# Reading a nanobody interface on a DUF2922 protein, one mutant at a time

The surface this nanobody covered is a largely hydrophobic patch, made of one face of a helix, the strands beside it and nearby loops. The target is a DUF2922 domain-containing protein from Bacillaceae, and the sequence may represent just one domain. All structures and outcomes here are model predictions, and none was checked by experiment.

Target sequence: MKTLELIFLNEMGRQAKLVVDEPREDVTEAEITSAMDAIIASGVFTTNGGNYVTKHSAKVIERTETVFEMAE

Starting nanobody: DVQLVESGGGLVQPGGSLRLSCAASGDTSNIMLMGWYRQAPGKQRELVATITLYQFPLYADSVKGRFTISRDNAKNTVYLQMNSLRPEDTAVYYCNALKRLAKDRWRNYWGQGTLVTVSS

The two are predicted to dock like this:
């Protein structure tokens, strides 16, 4: 299972995060950058420290599990 | 210029479902976000869900898991599937499109709204 984390800085310089579940496997840095630009421009995402103003980073996180079944 | 036309609102019982549609027409190039906002009587307009041109859906916490946004880029149409509706979802739902005009110039477009009423 993959998640895409979009990390911004607010007006006070603190990190704020938006999470996208199950991003496309072929998503590109250019697409992520363009999406983050649009999110900032929208002005609708805000925190106690102000609106999102700066792109900080983006990361894709993949969690995998290996299960060891235990005998009785 | 861009015109947005919403449809699909109505009266529904708690636990029911509705599907909203919003079609964009006119100069639809570079519409980077499309989404849905809602305004209940006496409250401020709030984000419900938005989706980027690259199909990144984002939801308000109050609707996550119950609502699904989708976007057909070929038709310049955004949809909101609303499941497990509650009385607190009652509002006028507005379609929004955010168009990039230039590197640092953005323009919002709004529909006229469609009423969703959830009551017994």
């Amino acid at each position: 299972m993959k998640t895409l984390e979009l990390i911004f800085l607010n007006e006070m310089g603190r990190q704020a995060k938006l999470v996208v579940d199950e991003p496309r496997e072929d998503v590109t840095e250019a697409e992520i950058t363009s999406a983050m630009d649009a999110i900032i421009a929208s002005g609708v995402f805000t925190t106690n420290g102000g609106n999102y103003v700066t792109k900080h980073s983006a990361k894709v996180i993949e969690r995998t599990e290996t299960v060891f079944e235990m005998a009785e | 210029d861009v015109q947005l036309v919403e449809s699909g609102g109505g009266l529904v019982q708690p636990g029911g479902s509705l599907r909203l549609s919003c079609a964009a027409s006119g100069d639809t190039s570079n519409i980077m976000l499309m989404g849905w906002y809602r305004q209940a009587p006496g409250k401020q307009r709030e984000l419900v869900a938005t989706i980027t041109l690259y199909q990144f859906p984002l939801y308000a916490d109050s609707v996550k898991g119950r609502f699904t946004i989708s976007r057909d880029n070929a038709k310049n149409t955004v949809y909101l599937q609303m499941n497990s509706l509650r009385p607190e979802d009652t509002a006028v739902y507005y379609c929004n499109a955010l168009k990039r005009l230039a590197k640092d110039r953005w323009r919002n477009y709004w529909g006229q709204g469609t009423l969703v009423t959830v009551s017994s």

Numbering runs sequentially along each chain, with no antibody scheme applied. Every substitution was in the binder, and each mutant was built on and compared with the best design so far, called the baseline.

At the start, the binder's CDR2 reached across the helix and strands, while CDR3 and Leu33 of CDR1 lay against the helix. Framework residues Tyr37 and Leu47 met the target's Val44 and Phe45, respectively.

## 1. p.Leu33Ala/p.Tyr54Phe/p.Phe56Trp

The mutant p.Leu33Ala/p.Tyr54Phe/p.Phe56Trp was flagged as probably a looser binder than the baseline. In the baseline, Leu33 touched the target's Ala38, and Tyr54 lay against its Glu31 and Ser34, with a backbone hydrogen bond to its Arg24. Phe56 sat among the target's Leu4, Val20, Val27, Ile32 and Ala35.

The mutant had no reliable pose. It shortened one side chain, removed a hydroxyl and enlarged a ring all at once, so no single substitution could be blamed.

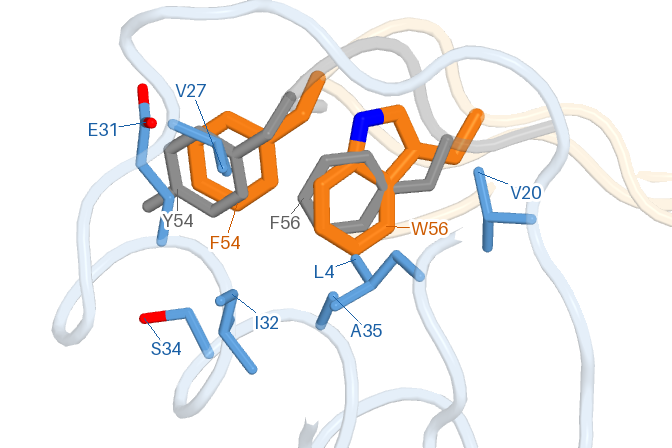
The substitutions p.Phe56Trp and p.Tyr54Phe near the target's Leu4, Val20, Val27, Glu31, Ile32, Ser34 and Ala35, with old side chains gray, new ones orange and target residues blue. Each close-up shows one of several predicted models, with close polar atoms joined by dashes; the discussion ignores those that don't recur across predictions.

## 2. p.Phe56Val

Once p.Phe56Val was made, the predicted interaction with the target was undermined. No dependable pose emerged. Valine is hydrophobic but much shorter than phenylalanine, so it probably could not span the pocket between the target's strands and helix.

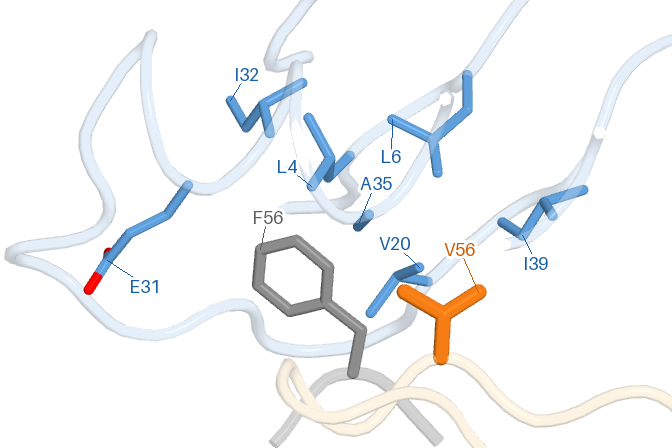
The p.Phe56Val site with the target's Leu4, Leu6, Val20, Glu31, Ile32, Ala35 and Ile39.

## 3. p.Tyr54Arg

With p.Tyr54Arg in place, the baseline was expected to remain the better binder. Arginine might seem a natural partner for the target's Glu31, but the mutant could not be placed with confidence. A flexible, charged chain may have been a poor replacement for a flat ring resting on the helix.

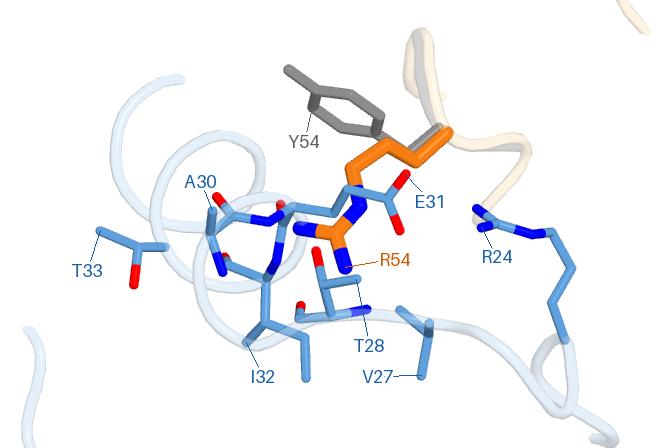
The p.Tyr54Arg mutant laid onto the earlier design's pose, near the target's Arg24, Val27, Glu31 and Ile32.

## 4. p.Tyr54Leu

The computed result for p.Tyr54Leu was weaker binding. The pose was again uncertain. Since leucine carries no charge, this suggested that what both replacements lacked was the aromatic face that tyrosine presented to the target's Glu31 and Ser34.

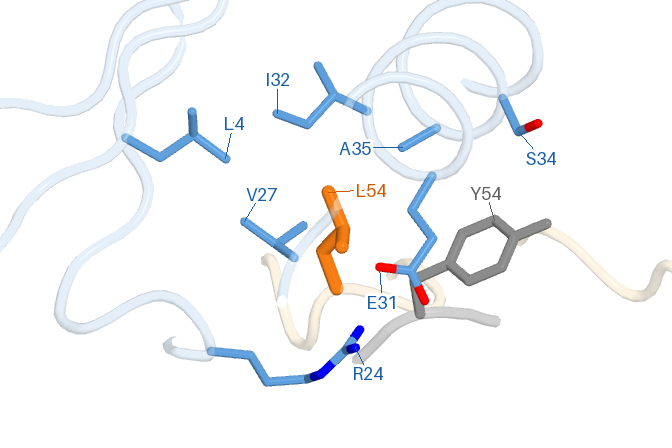
The p.Tyr54Leu site with the target's Arg24, Glu31, Ser34 and Ala35.

## 5. p.Thr52Ile/p.Tyr54Ser/p.Leu98Met

The combination p.Thr52Ile/p.Tyr54Ser/p.Leu98Met came out as probably looser than the baseline. Thr52 had rested on the target's Ala35, and Leu98 on its Ala38, Ala41 and Ser42, but the mutant gave no trustworthy pose. Losing the ring at position 54 fitted the preceding results, although either of the other substitutions could have contributed.

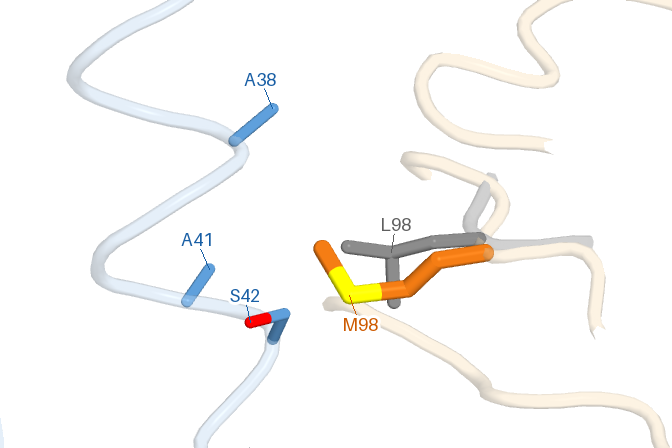
The p.Leu98Met site with the target's Ala38, Ala41 and Ser42.

## 6. p.Leu58Phe

After p.Leu58Phe, the modelled interaction with the target was strengthened. Leucine had contacted the target's Leu18, Ile39 and Phe45. Phenylalanine kept all of these and also reached its Val20, so the larger ring appeared to fill spare hydrophobic space between strand and helix. This mutant became the baseline.

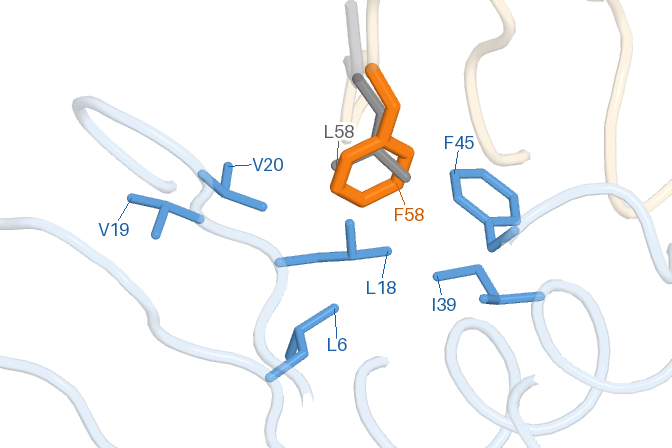
The p.Leu58Phe site with the target's Leu18, Val20, Ile39 and Phe45.

## 7. p.Ile31Leu/p.Pro57Gln/p.Ala102Ser

Carrying p.Ile31Leu/p.Pro57Gln/p.Ala102Ser, the nanobody was predicted to outperform the baseline. Binder positions 31 and 102 made no lasting target contact before or after. Pro57 had grazed the target's Val20, and Gln57 grazed its Val19 instead. These contacts did not explain the gain, and no one substitution could be credited. All three were carried forward.

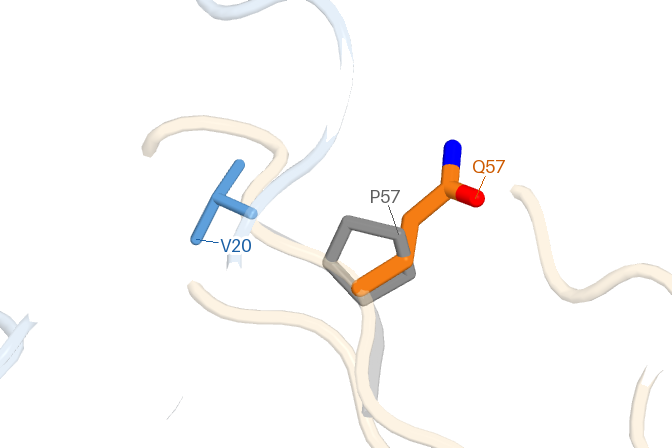
The p.Pro57Gln site beside the target's Val20.

## 8. p.Trp106Tyr

For p.Trp106Tyr, the calculation gave much weaker binding. Tryptophan in CDR3 had covered the target's Asp37, Ala38 and Ala41, whereas tyrosine reached only the alanines. The salt bridge from the binder's Arg100 to the target's Asp37 also disappeared, and a new contact between binder Met32 and target Ala38 did not compensate. The broad indole ring may have both covered the helix and helped position that charge pair.

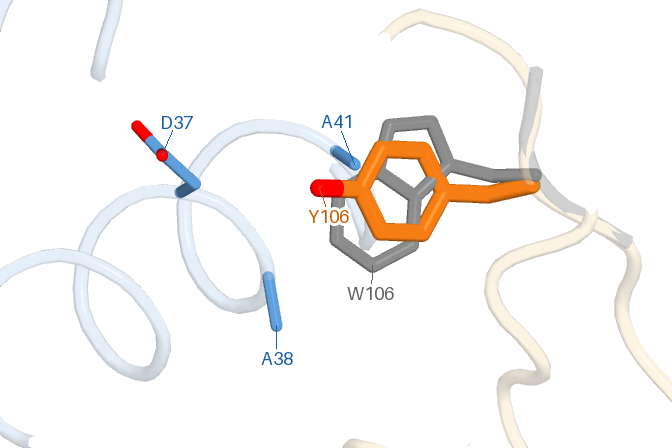
The p.Trp106Tyr site with the target's Asp37, Ala38 and Ala41.

## 9. p.Thr52Tyr

The p.Thr52Tyr mutant was flagged as probably far looser than the baseline. Locally it looked richer: threonine had touched only the target's Ala35, while tyrosine also touched its Ser34 and Ala38 and hydrogen-bonded to Ser34.

However, the binder's Tyr54 lost its contacts with the target's Glu31 and Ser34, and the Arg100 salt bridge was lost too. The bulky ring probably displaced its neighbors from the helix, which shows why a new hydrogen bond has to be weighed against the whole interface.

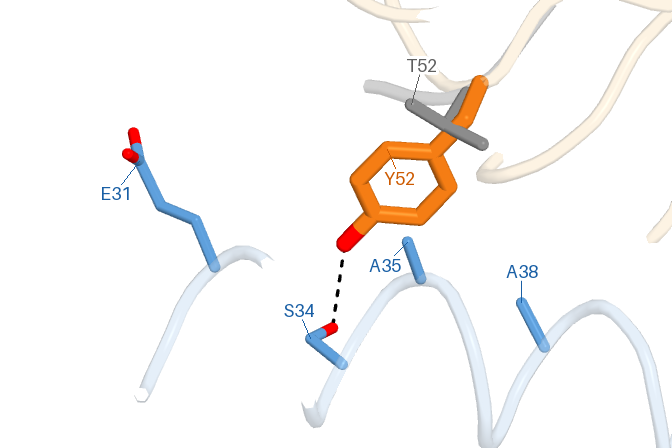
The p.Thr52Tyr site with the target's Glu31, Ser34, Ala35 and Ala38.

## 10. p.Leu98Ile

Once p.Leu98Ile was introduced, the predicted interaction was badly undermined. Isoleucine kept the contact with the target's Ser42 but missed its Ala38 and Ala41, and the binder's Leu33 also came away from Ala38. Isoleucine is the same size as leucine but branches closer to the backbone, so shape seemed to matter against this shallow stretch of helix.

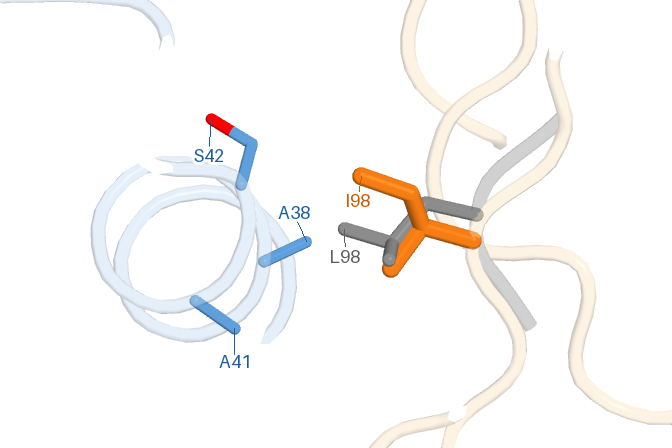
The p.Leu98Ile site with the target's Ala38, Ala41 and Ser42.

## 11. p.Phe56Tyr

Against p.Phe56Tyr, the baseline was expected to be the better binder by a wide margin. No convincing pose was found. The added hydroxyl would have needed both room and a hydrogen-bond partner in a pocket lined with aliphatic target residues. Taken with the valine result, this suggested a site selective for both size and nonpolar character.

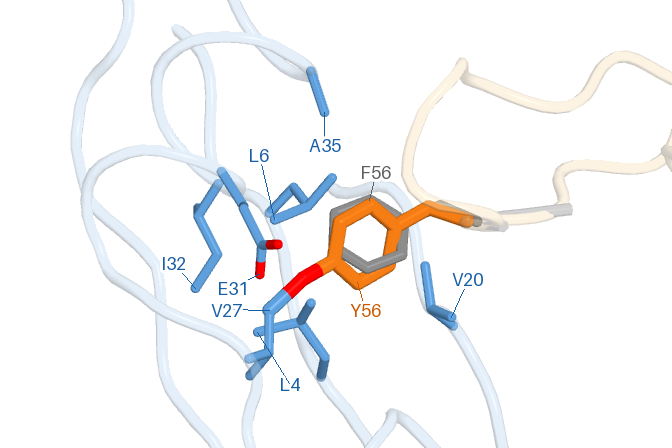
The p.Phe56Tyr site with the target's Leu4, Val20, Val27, Ile32 and Ala35.

## 12. p.Gln57Ala

The computed effect of p.Gln57Ala was tighter binding. Both residues only brushed the target's Val19, so the contacts offered no explanation. A small side chain between Phe56 and Phe58 may simply have suited the binder's loop. Ala57 was kept in the new baseline.

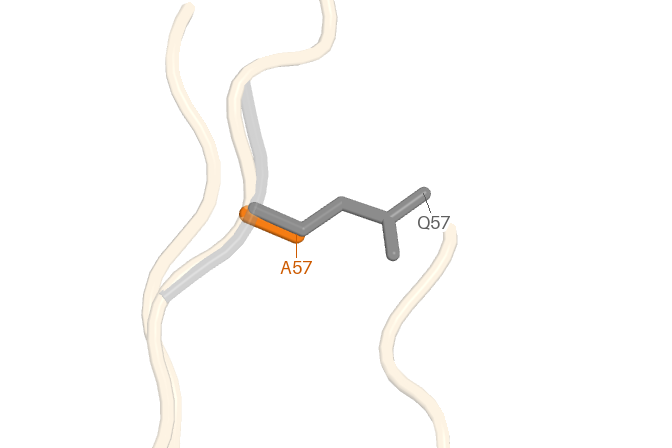
A close-up of p.Gln57Ala, with no target residue near enough to be drawn.

## 13. p.Leu98Pro

The p.Leu98Pro mutant registered as probably much looser than the baseline. Its pose could not be assigned reliably. Proline lacks leucine's reach toward the target's Ala38, Ala41 and Ser42, and its constrained backbone may also have disturbed the base of CDR3.

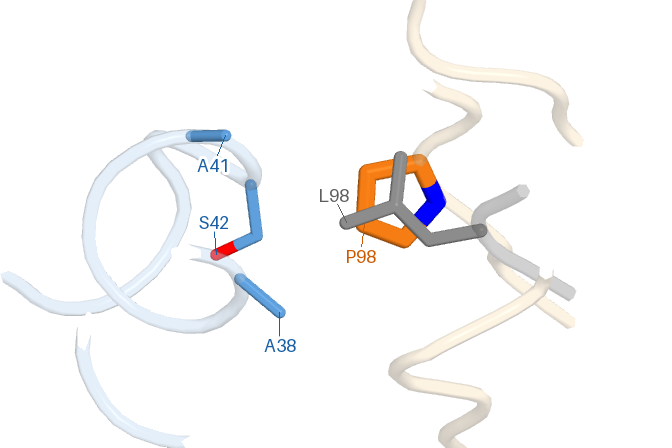
The p.Leu98Pro site with the target's Ala38, Ala41 and Ser42.

## 14. p.Tyr54Phe

With p.Tyr54Phe made on its own, the predicted interaction was essentially preserved. In this baseline Tyr54 lay against the target's Glu31, Ser34 and Ala35, and phenylalanine did the same. Set beside the arginine and leucine results, this implied that the ring mattered and the hydroxyl was dispensable. Tyr54 stayed in the baseline.

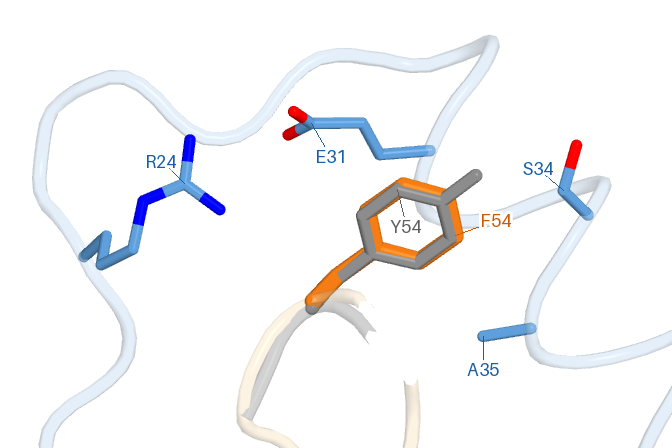
The p.Tyr54Phe site with the target's Arg24, Glu31, Ser34 and Ala35.

## 15. p.Leu33Arg/p.Phe58Tyr/p.Leu98Val

Compared with p.Leu33Arg/p.Phe58Tyr/p.Leu98Val, the baseline was predicted to be by far the better binder. The mutant had no credible pose. It put a charge where Leu33 had met the target's Ala38, a hydroxyl in the hydrophobic site of Phe58, and a shorter, beta-branched residue at position 98. Each was a plausible liability, but their effects could not be separated.

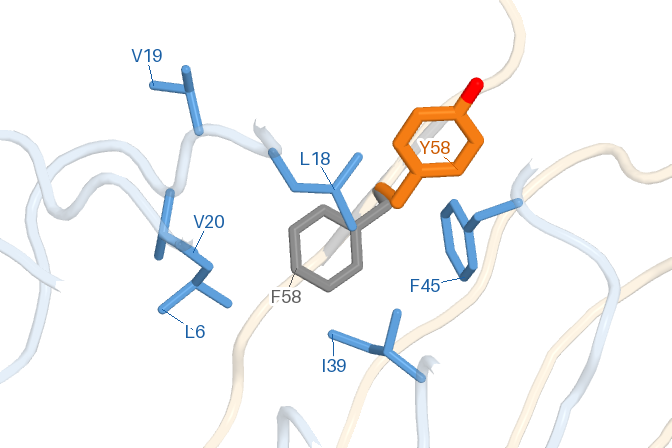
The p.Phe58Tyr site, with the mutant laid onto the earlier design's pose, near the target's Leu18, Val20, Ile39 and Phe45.

## 16. p.Leu33Phe

For p.Leu33Phe, the computed binding was weaker. Phenylalanine kept the contact with the target's Ala38 and added its Ile39 and Phe45, while the binder's Arg100 gained packing against the target's Asp37. Meanwhile, the binder's Leu47 and Thr50 lost the target's Phe45, and Thr52 lost its Ala35. Unlike at position 58, the extra bulk appeared to come at the neighbors' expense.

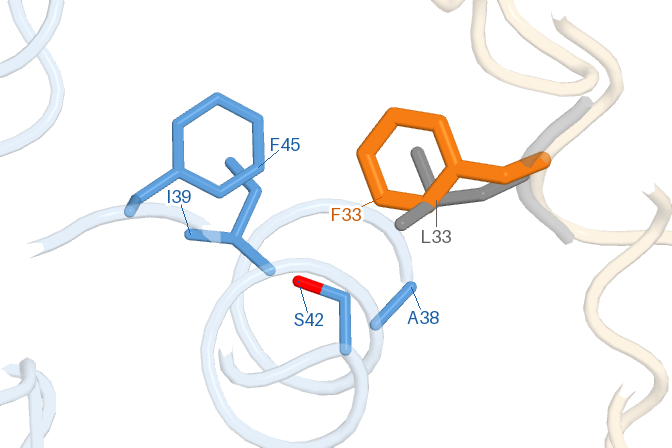
The p.Leu33Phe site with the target's Ala38, Ile39, Ser42 and Phe45.

## What this target wants from a binder

The best design was mutant 12, which differed from the start by p.Ile31Leu/p.Pro57Ala/p.Leu58Phe/p.Ala102Ser. It was predicted to bind far better than the starting nanobody, with moderate confidence in the modelled interface.

Final nanobody: DVQLVESGGGLVQPGGSLRLSCAASGDTSNLMLMGWYRQAPGKQRELVATITLYQFAFYADSVKGRFTISRDNAKNTVYLQMNSLRPEDTAVYYCNALKRLSKDRWRNYWGQGTLVTVSS

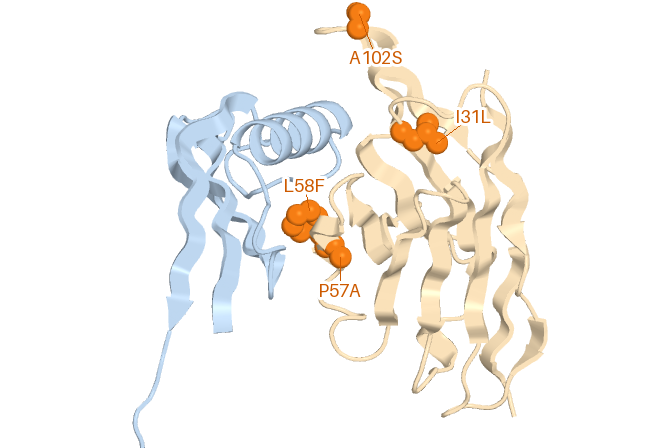
The whole final complex, with the target pale blue, the binder pale orange and side chains that differ from the start shown as orange spheres.

The predictions favored phenylalanine at binder positions 56 and 58, filling the hydrophobic space between the target's strands and helix, with alanine preferred to glutamine between them. Along the helix, they favored an aromatic ring at 54, either tyrosine or phenylalanine, a compact threonine at 52, and leucines at 33 and 98. Trp106 was favored over tyrosine, alongside the salt bridge from Arg100 to the target's Asp37. The binder's Tyr37, Leu47 and Thr50 covered the target's Val44 and Phe45, and Met32 touched its Ser34, but none of these was varied.

The predictions argued against shrinking Phe56 or giving it a hydroxyl, removing the ring at 54, trimming Trp106, and putting isoleucine or proline at 98. They also disfavored large rings at 33 and 52, where new contacts came at the cost of existing ones.